A glutamate on a helix of ornithine decarboxylase is the most distinctive residue of this binding site, a negative charge beside a largely nonpolar surface. The target is the constitutive enzyme from Gammaproteobacteria, possibly just one domain of it, and the binder is a nanobody. Every structure and outcome here is a computed prediction, not a laboratory measurement.

Target sequence: MTSLRLSEAEGRVAAEGALPYPPGVLCVVPGEVWGGAVLRYFLALEEGVNMLPGFSPELQGVYSETDPDGIKRLYGNVLKA

Starting nanobody: QVQLQESGGGLVQPGGSLRLSCAASGSDVFFLLMGWYRQAPGKQREQVATITKRYRPYYADSVKGRFTISRDNAKNTVYLQMNSLKPEDTAVYYCNALYAVGRSGLGESWGQGTQVTVSS

Here is the predicted structure of the unmutated complex.
């Protein structure tokens, strides 16, 4: 499996399950293809963690990292292409 | 605590246009993603269009090129301009909002829905 920015994950196969807190309507299970409404949900969260000081939502299977440019990005694990 | 009020639905002929509006209200929340879903009788609810706080839009393939989503952050209002309407666009359209609450909280709210009917 490979760690990938979610902004680059469309069409890639999720290596692990992912869901936002609170868990509910939208999630990805292992083996599903990233895309659709669930991907858009997480990308909106990525935007939010950069816009709202101190905002740190609880996520499963998606990981917030601060890149060298100081920007927070969300990452997920996908199967190798 | 978060309320979504839709307006602008109605009956229109094929080829016509409608503009939906959804005003969000709520204190101490930050609206991250706003958008529109629809559900036709006997079908599953589907995402139509969404727009982020920084105005990044997404469209379902079935509406791309015909529908335009926009957002007024000062009013916490999202709009859906629907052009070139087809009978298959007939559905109840629901406003949806994802919002941040405090340091780590997420909330989701739905409107009551507004009927769009496209018939000859």
């Amino acid at each position: 499996m490979t760690s990938l920015r979610l902004s680059e994950a469309e069409g890639r196969v999720a290596a692990e399950g992912a869901l936002p807190y609170p868990p509910g309507v939208l999630c990805v299970v292992p083996g599903e293809v990233w895309g659709g409404a669930v991907l858009r949900y997480f990308l909106a969260l990525e935007e939010g963690v950069n816009m709202l000081p101190g905002f740190s939502p609880e996520l499963q299977g998606v990981y917030s990292e601060t890149d060298p440019d100081g920007i927070k990005r969300l990452y997920g694990n996908v199967l190798k292409a | 605590q978060v309320q979504l009020q839709e307006s602008g639905g109605g009956l229109v002929q094929p080829g016509g246009s409608l503009r939906l509006s959804c005003a969000a209200s709520g204190s101490d929340v930050f609206f991250l993603l706003m958008g529109w879903y629809r559900q036709a009788p006997g079908k599953q609810r589907e995402q139509v269009a969404t727009i982020t706080k920084r105005y990044r839009p997404y469209y379902a393939d079935s509406v791309k090129g015909r529908f335009t989503i926009s957002r007024d952050n000062a009013k916490n209002t999202v709009y859906l301009q629907m052009n070139s309407l087809k009978p298959e666009d007939t559905a109840v359209y629901y406003c949806n909002a994802l919002y941040a609450v405090g340091r780590s909280g997420l909330g989701e709210s739905w409107g009551q829905g507004t009927q769009v009917t496209v018939s000859s």

Residues are numbered sequentially along each chain, not by an antibody scheme. In the starting model, the binder's CDR2 loop surrounds that glutamate, target Glu47. CDR1 meets target Ala44, Met51 and Leu52, while CDR3 covers a patch around target Tyr41 and Phe55.

## Mutant 1: R54L

The R54L mutant has a predicted affinity similar to that of the starting design, which remains the running best. Like arginine, binder Leu54 lies against target Glu47 and Met51 and hydrogen-bonds to Glu47 through its backbone. A main-chain bond needs no particular side chain, which may explain why the charge is dispensable.

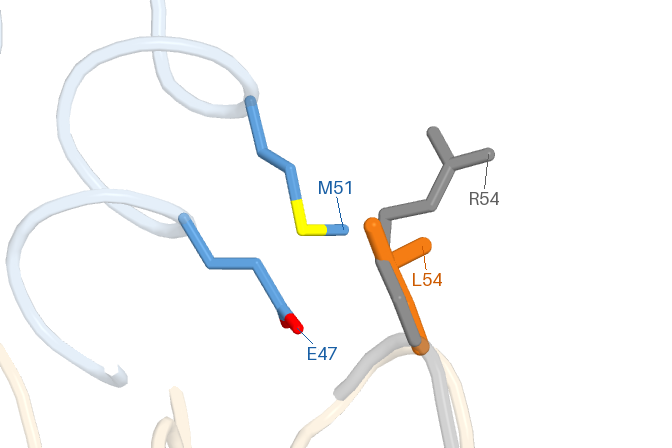
R54L is shown with the old side chain in gray, the new one in orange, and target Glu47 and Met51 in blue. In every panel, a dashed line is a polar contact in that particular model; the text goes by what most predictions agree on, which may be fewer bonds.

## Mutant 2: T50V

Modelled binding strength for T50V is higher than for the running best, and the substitution is kept. Binder Thr50 only grazes target Arg40, whereas valine settles against it. Exchanging a hydroxyl for a methyl probably suits the hydrocarbon stem of the arginine. Binder Gln47 also gains a hydrogen bond to Arg40, although binder Arg56 loses its salt bridge to target Glu47.

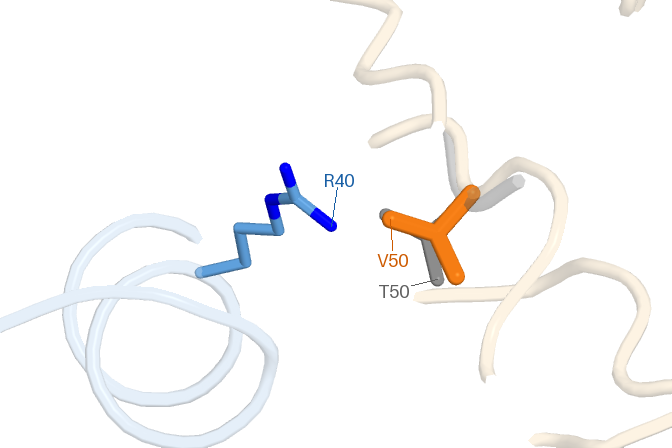
T50V is shown beside target Arg40.

## Mutant 3: R54L with Val50

With R54L added to the Val50 design, predicted recognition of the target is about equal to that of the running best. Leucine again preserves the backbone bond to target Glu47 and the contacts with Glu47 and Met51. The running best keeps Arg54.

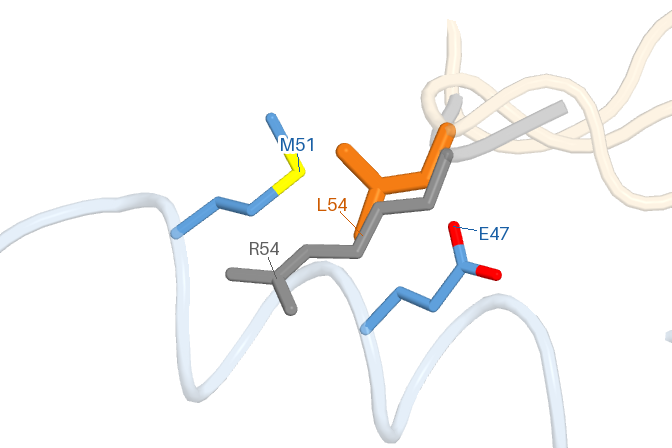
R54L is shown with target Glu47 and Met51.

## Mutant 4: F30Y, L33F and G102N

Computed binding by the mutant carrying F30Y, L33F and G102N trails the running best by a wide margin. Beforehand, binder Phe30 rests on target Met51 and Leu52, binder Leu33 meets target Ala44, and binder Gly102 brushes target Phe55. The mutant cannot be placed reliably on the target. All three side chains grow, so crowding is plausible, but no single substitution can be blamed.

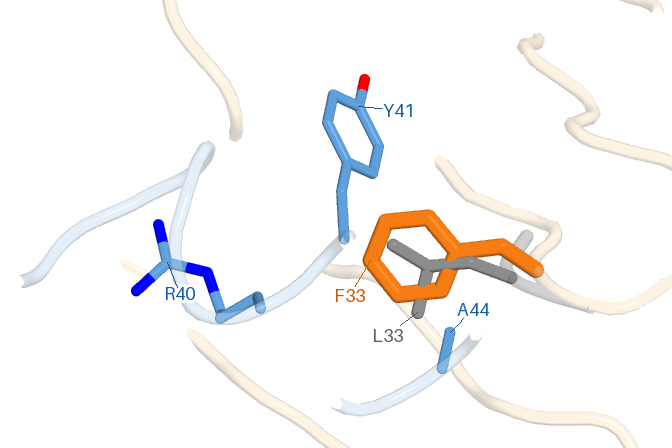
L33F is shown with target Arg40, Tyr41 and Ala44.

## Mutant 5: L106V

L106V is predicted to help binding and joins the running best. In CDR3, Leu106 touches target Leu45, Phe55 and Pro57, while the shorter valine lies against target Tyr41 instead. Binder Leu32 now reaches target Phe55, and binder Tyr58 reaches target Leu43. The smaller nonpolar side chain may let the whole interface seat better.

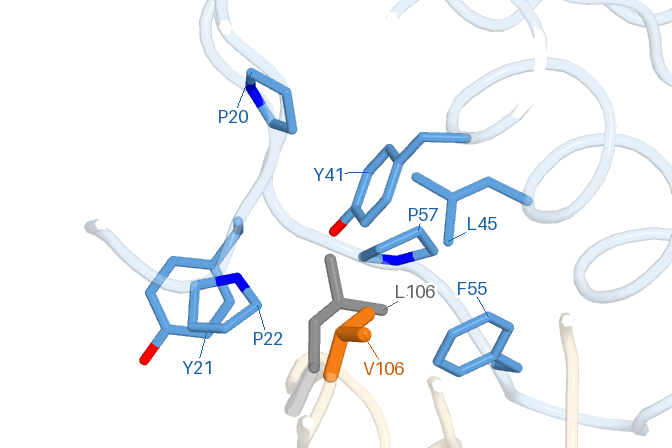
L106V is shown among target Pro20, Tyr21, Pro22, Tyr41, Leu45, Phe55 and Pro57.

## Mutant 6: L33V, R54F and R103V

If the binder takes on L33V, R54F and R103V, its engagement with the target is expected to be severely impaired. In the running best, Leu33 contacts target Ala44, Arg54 contacts target Glu47 and Met51, and Arg103 hydrogen-bonds to the backbone of target Gly54 and Ser56. All three CDRs change at once and no dependable binding geometry emerges, leaving the cause unresolved.

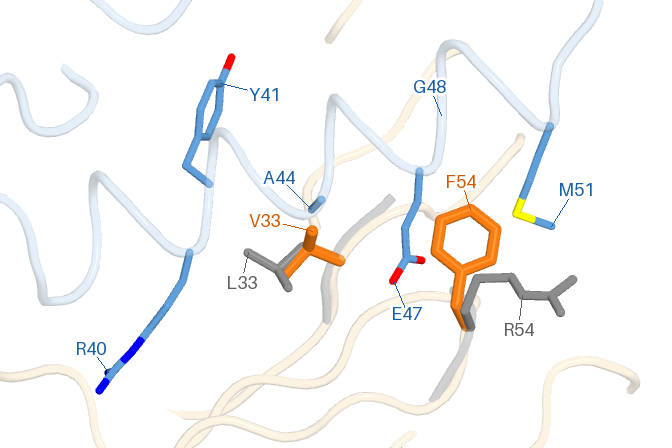
R54F and L33V are laid onto the earlier design's pose, beside target Arg40, Tyr41, Ala44, Glu47 and Met51.

## Mutant 7: V106E

The predicted affinity of V106E is far lower than that of the running best. Glutamate replaces valine's nonpolar contact with target Tyr41 by a hydrogen bond and leans on target Tyr21. Binder Tyr58 loses target Leu43, and binder Tyr59 loses its backbone bond to target Arg40. The new bond probably cannot repay the cost of stripping water from a carboxylate among aromatic rings.

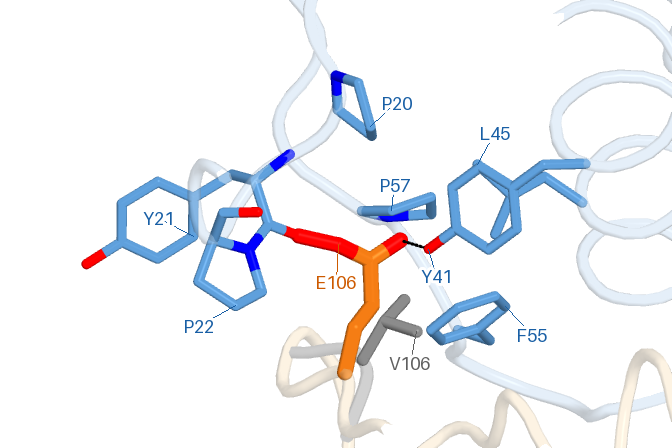
V106E is shown with nearby target residues, including Tyr21, Tyr41 and Phe55.

## Mutant 8: A100M

Modelled binding strength for A100M is much lower than for the running best. Binder Ala100, in CDR3, touches target Phe55; methionine keeps that contact and adds target Leu52. The contacts do not explain the loss, though the longer side chain may fit only with strain.

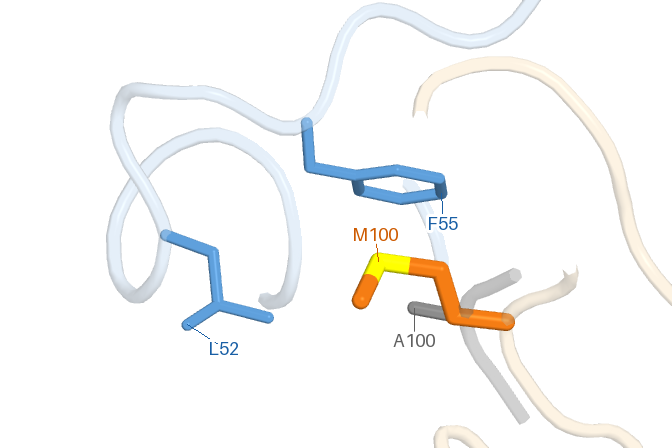
A100M is shown with target Leu52 and Phe55.

## Mutant 9: L32V

In the L32V mutant, predicted recognition is poorer than in the running best. This CDR1 residue gives up target Phe55 for target Ala44 and Leu45. Binder Phe30 gains target Gly48, while binder Tyr58 loses target Leu43. Valine may be too short to reach the phenylalanine ring, and the helix contacts apparently do not compensate.

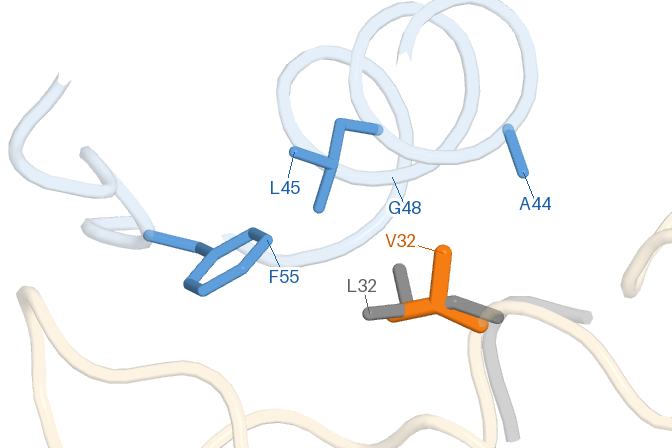
L32V is shown with target Ala44, Leu45, Gly48 and Phe55.

## Mutant 10: Y58L

Computed binding by Y58L trails that of the running best. Binder Tyr58, in CDR2, lies across target Arg40 and Leu43, whereas leucine meets target Gly36, Ala37 and Arg40. Binder Gln47 loses its hold on Ala37 and Arg40, and the CDR1 contacts rearrange along the helix. A branched side chain may fit poorly where a flat ring lay.

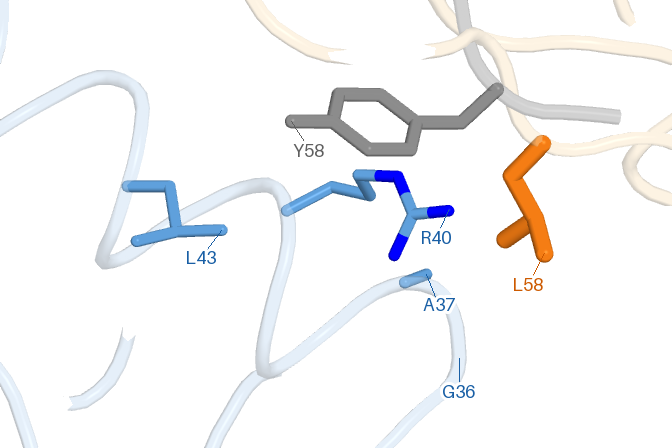
Y58L is shown with target Gly36, Ala37, Arg40 and Leu43.

## Mutant 11: Y58A

Y58A seems to matter little for predicted binding, and the running best keeps its tyrosine. Alanine touches target Gly36 and Arg40 but not Leu43. As with leucine, CDR1 contacts rearrange and binder Gln47 loses its bond to Arg40, but here it keeps target Ala37. The ring therefore appears dispensable in this design, and leucine's penalty may arise from its own shape.

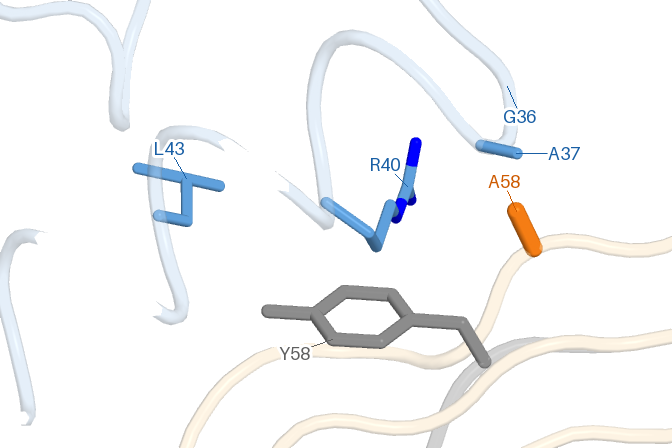
Y58A is shown with target Gly36, Ala37, Arg40 and Leu43.

## Mutant 12: F30Y, L98I and V106Y

If the binder takes on F30Y, L98I and V106Y, its engagement is expected to be greatly impaired. Binder Tyr30 keeps target Met51 and Leu52 and adds a hydrogen bond to target Glu47. Binder Ile98 and Tyr106 both retain target Tyr41, with Tyr106 spreading onto target Pro20, Tyr21 and Pro22. Meanwhile, binder Leu32 loses target Phe55, and binder Gln47 its bond to target Arg40. Added bulk may displace the binder, but the three effects cannot be separated.

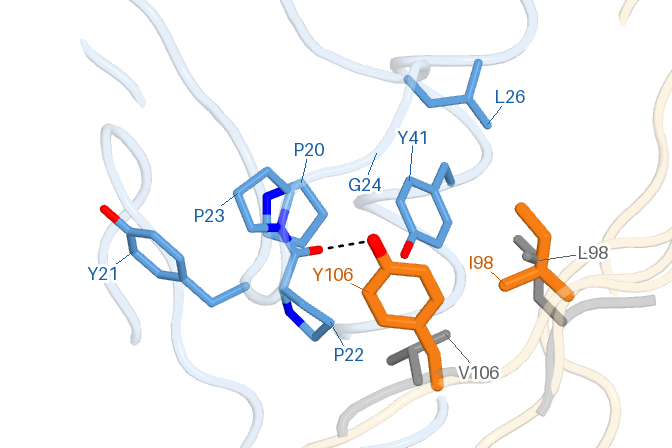
V106Y and L98I are shown with target residues including Pro20, Tyr21, Pro22 and Tyr41.

## Mutant 13: K53A, R54L and Y59F

Together, K53A, R54L and Y59F give a higher predicted affinity than the running best, and all three are carried forward. Their contacts are unchanged: binder residues 53 and 54 touch target Met51 and make backbone bonds to target Glu47, while binder residue 59 makes one to target Arg40. The contacts thus leave the gain unexplained. R54L alone is neutral in earlier designs, but no substitution can be credited individually here.

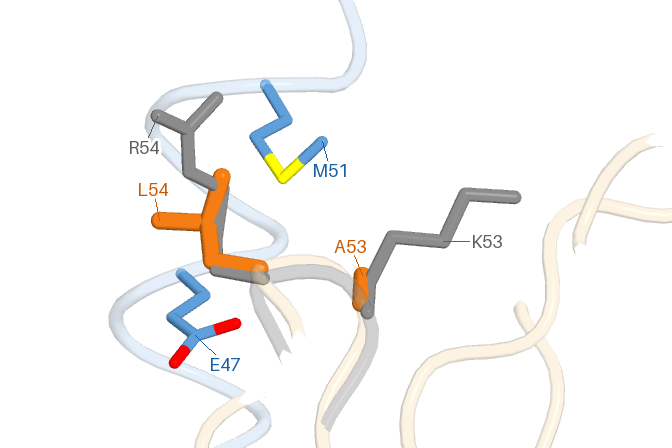
R54L and K53A are shown with target Glu47 and Met51.

## Mutant 14: L98W

Modelled binding strength for L98W is higher than for the running best, so the tryptophan stays. Binder Leu98, in CDR3, contacts target Tyr41; tryptophan holds that contact and extends to target Pro20. Aromatic faces pair well with proline rings, and the broad indole probably covers surface that leucine cannot reach.

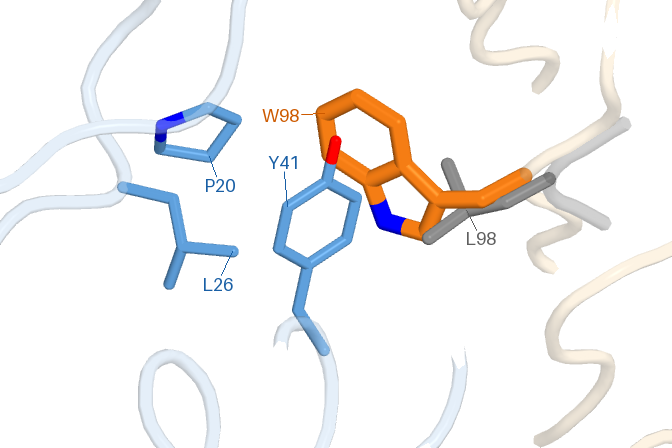
L98W is shown with target Pro20, Leu26 and Tyr41.

## Mutant 15: Y58L with Trp98

When Y58L is made in this newer design, predicted recognition is far poorer than in the running best. Where tyrosine meets target Arg40 and Leu43, leucine now finds no lasting contact. Binder Gln47 and Phe59 also lose their hydrogen bonds to Arg40, which may explain the heavier penalty. The cost of a substitution can depend on the sequence around it.

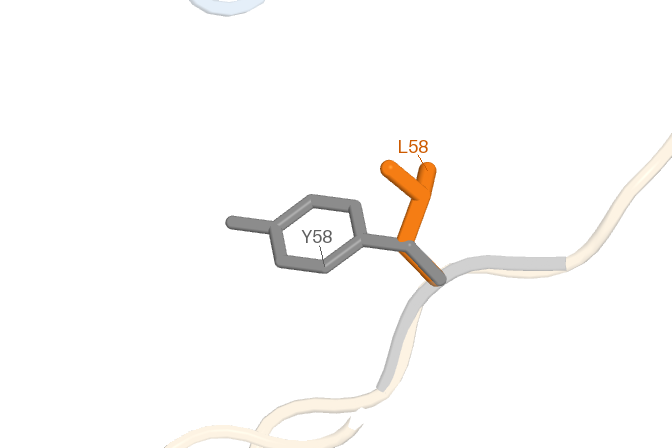
Y58L is shown with the old binder laid onto the new pose, and no target residue is near enough to draw.

## Mutant 16: Y58E

Computed binding by Y58E falls far behind that of the running best. Glutamate touches target Gly36 and forms a salt bridge with target Arg40, but it leaves target Leu43 and sits near the like charge of target Glu10. Binder Gln47 and Phe59 again lose their bonds to Arg40. Repulsion and lost hydrogen bonds probably outweigh the new ion pair.

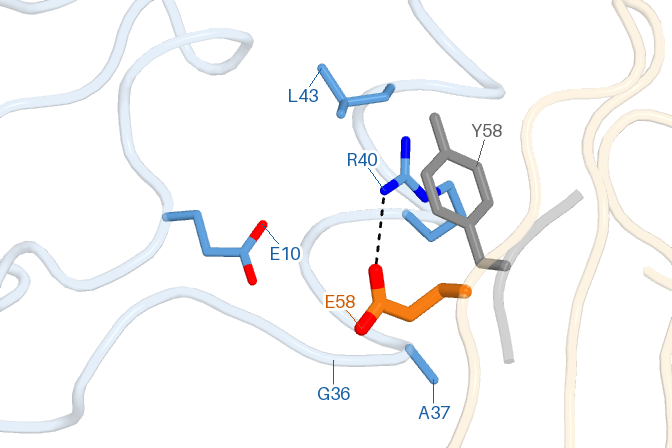
Y58E is shown with target Glu10, Gly36, Ala37, Arg40 and Leu43.

## What the predictions favor

The best design overall carries T50V, K53A, R54L, Y59F, L98W and L106V. It is predicted to bind far better than the starting nanobody, and its interface is modelled with confidence.

Final nanobody: QVQLQESGGGLVQPGGSLRLSCAASGSDVFFLLMGWYRQAPGKQREQVAVITALYRPYFADSVKGRFTISRDNAKNTVYLQMNSLKPEDTAVYYCNAWYAVGRSGVGESWGQGTQVTVSS

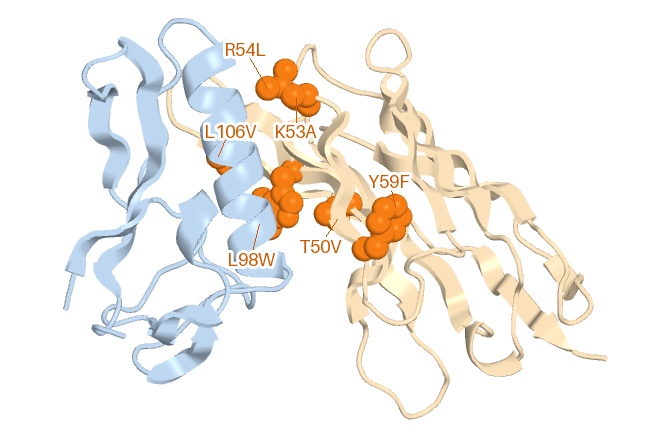
The final complex shows the target in pale blue and the binder in pale orange, with side chains that differ from the start as orange spheres.

The predictions favor a binder anchored on two charged target residues. Target Glu47 takes hydrogen bonds from binder Thr52 and the backbone at 53 and 54, plus a salt bridge from binder Arg56; the side chains at 53 and 54 need no charge. Target Arg40 is held by binder Val50 and Tyr58, with hydrogen bonds from binder Gln47 and the backbone at 59.

Around these anchors, the models prefer nonpolar side chains matched to the space: tryptophan at binder position 98 and valine at 106 against target Tyr41, and leucine at 32 and alanine at 100 against target Phe55. Binder Phe30 and Leu33 cover target Met51, Leu52 and Ala44, though neither is varied alone.

The predictions disfavor glutamate at binder positions 58 and 106, methionine at 100, valine at 32, and leucine at 58, where alanine is tolerated in the one design tried. An added contact is a poor guide by itself, especially when it costs the existing hold on target Arg40 or Phe55.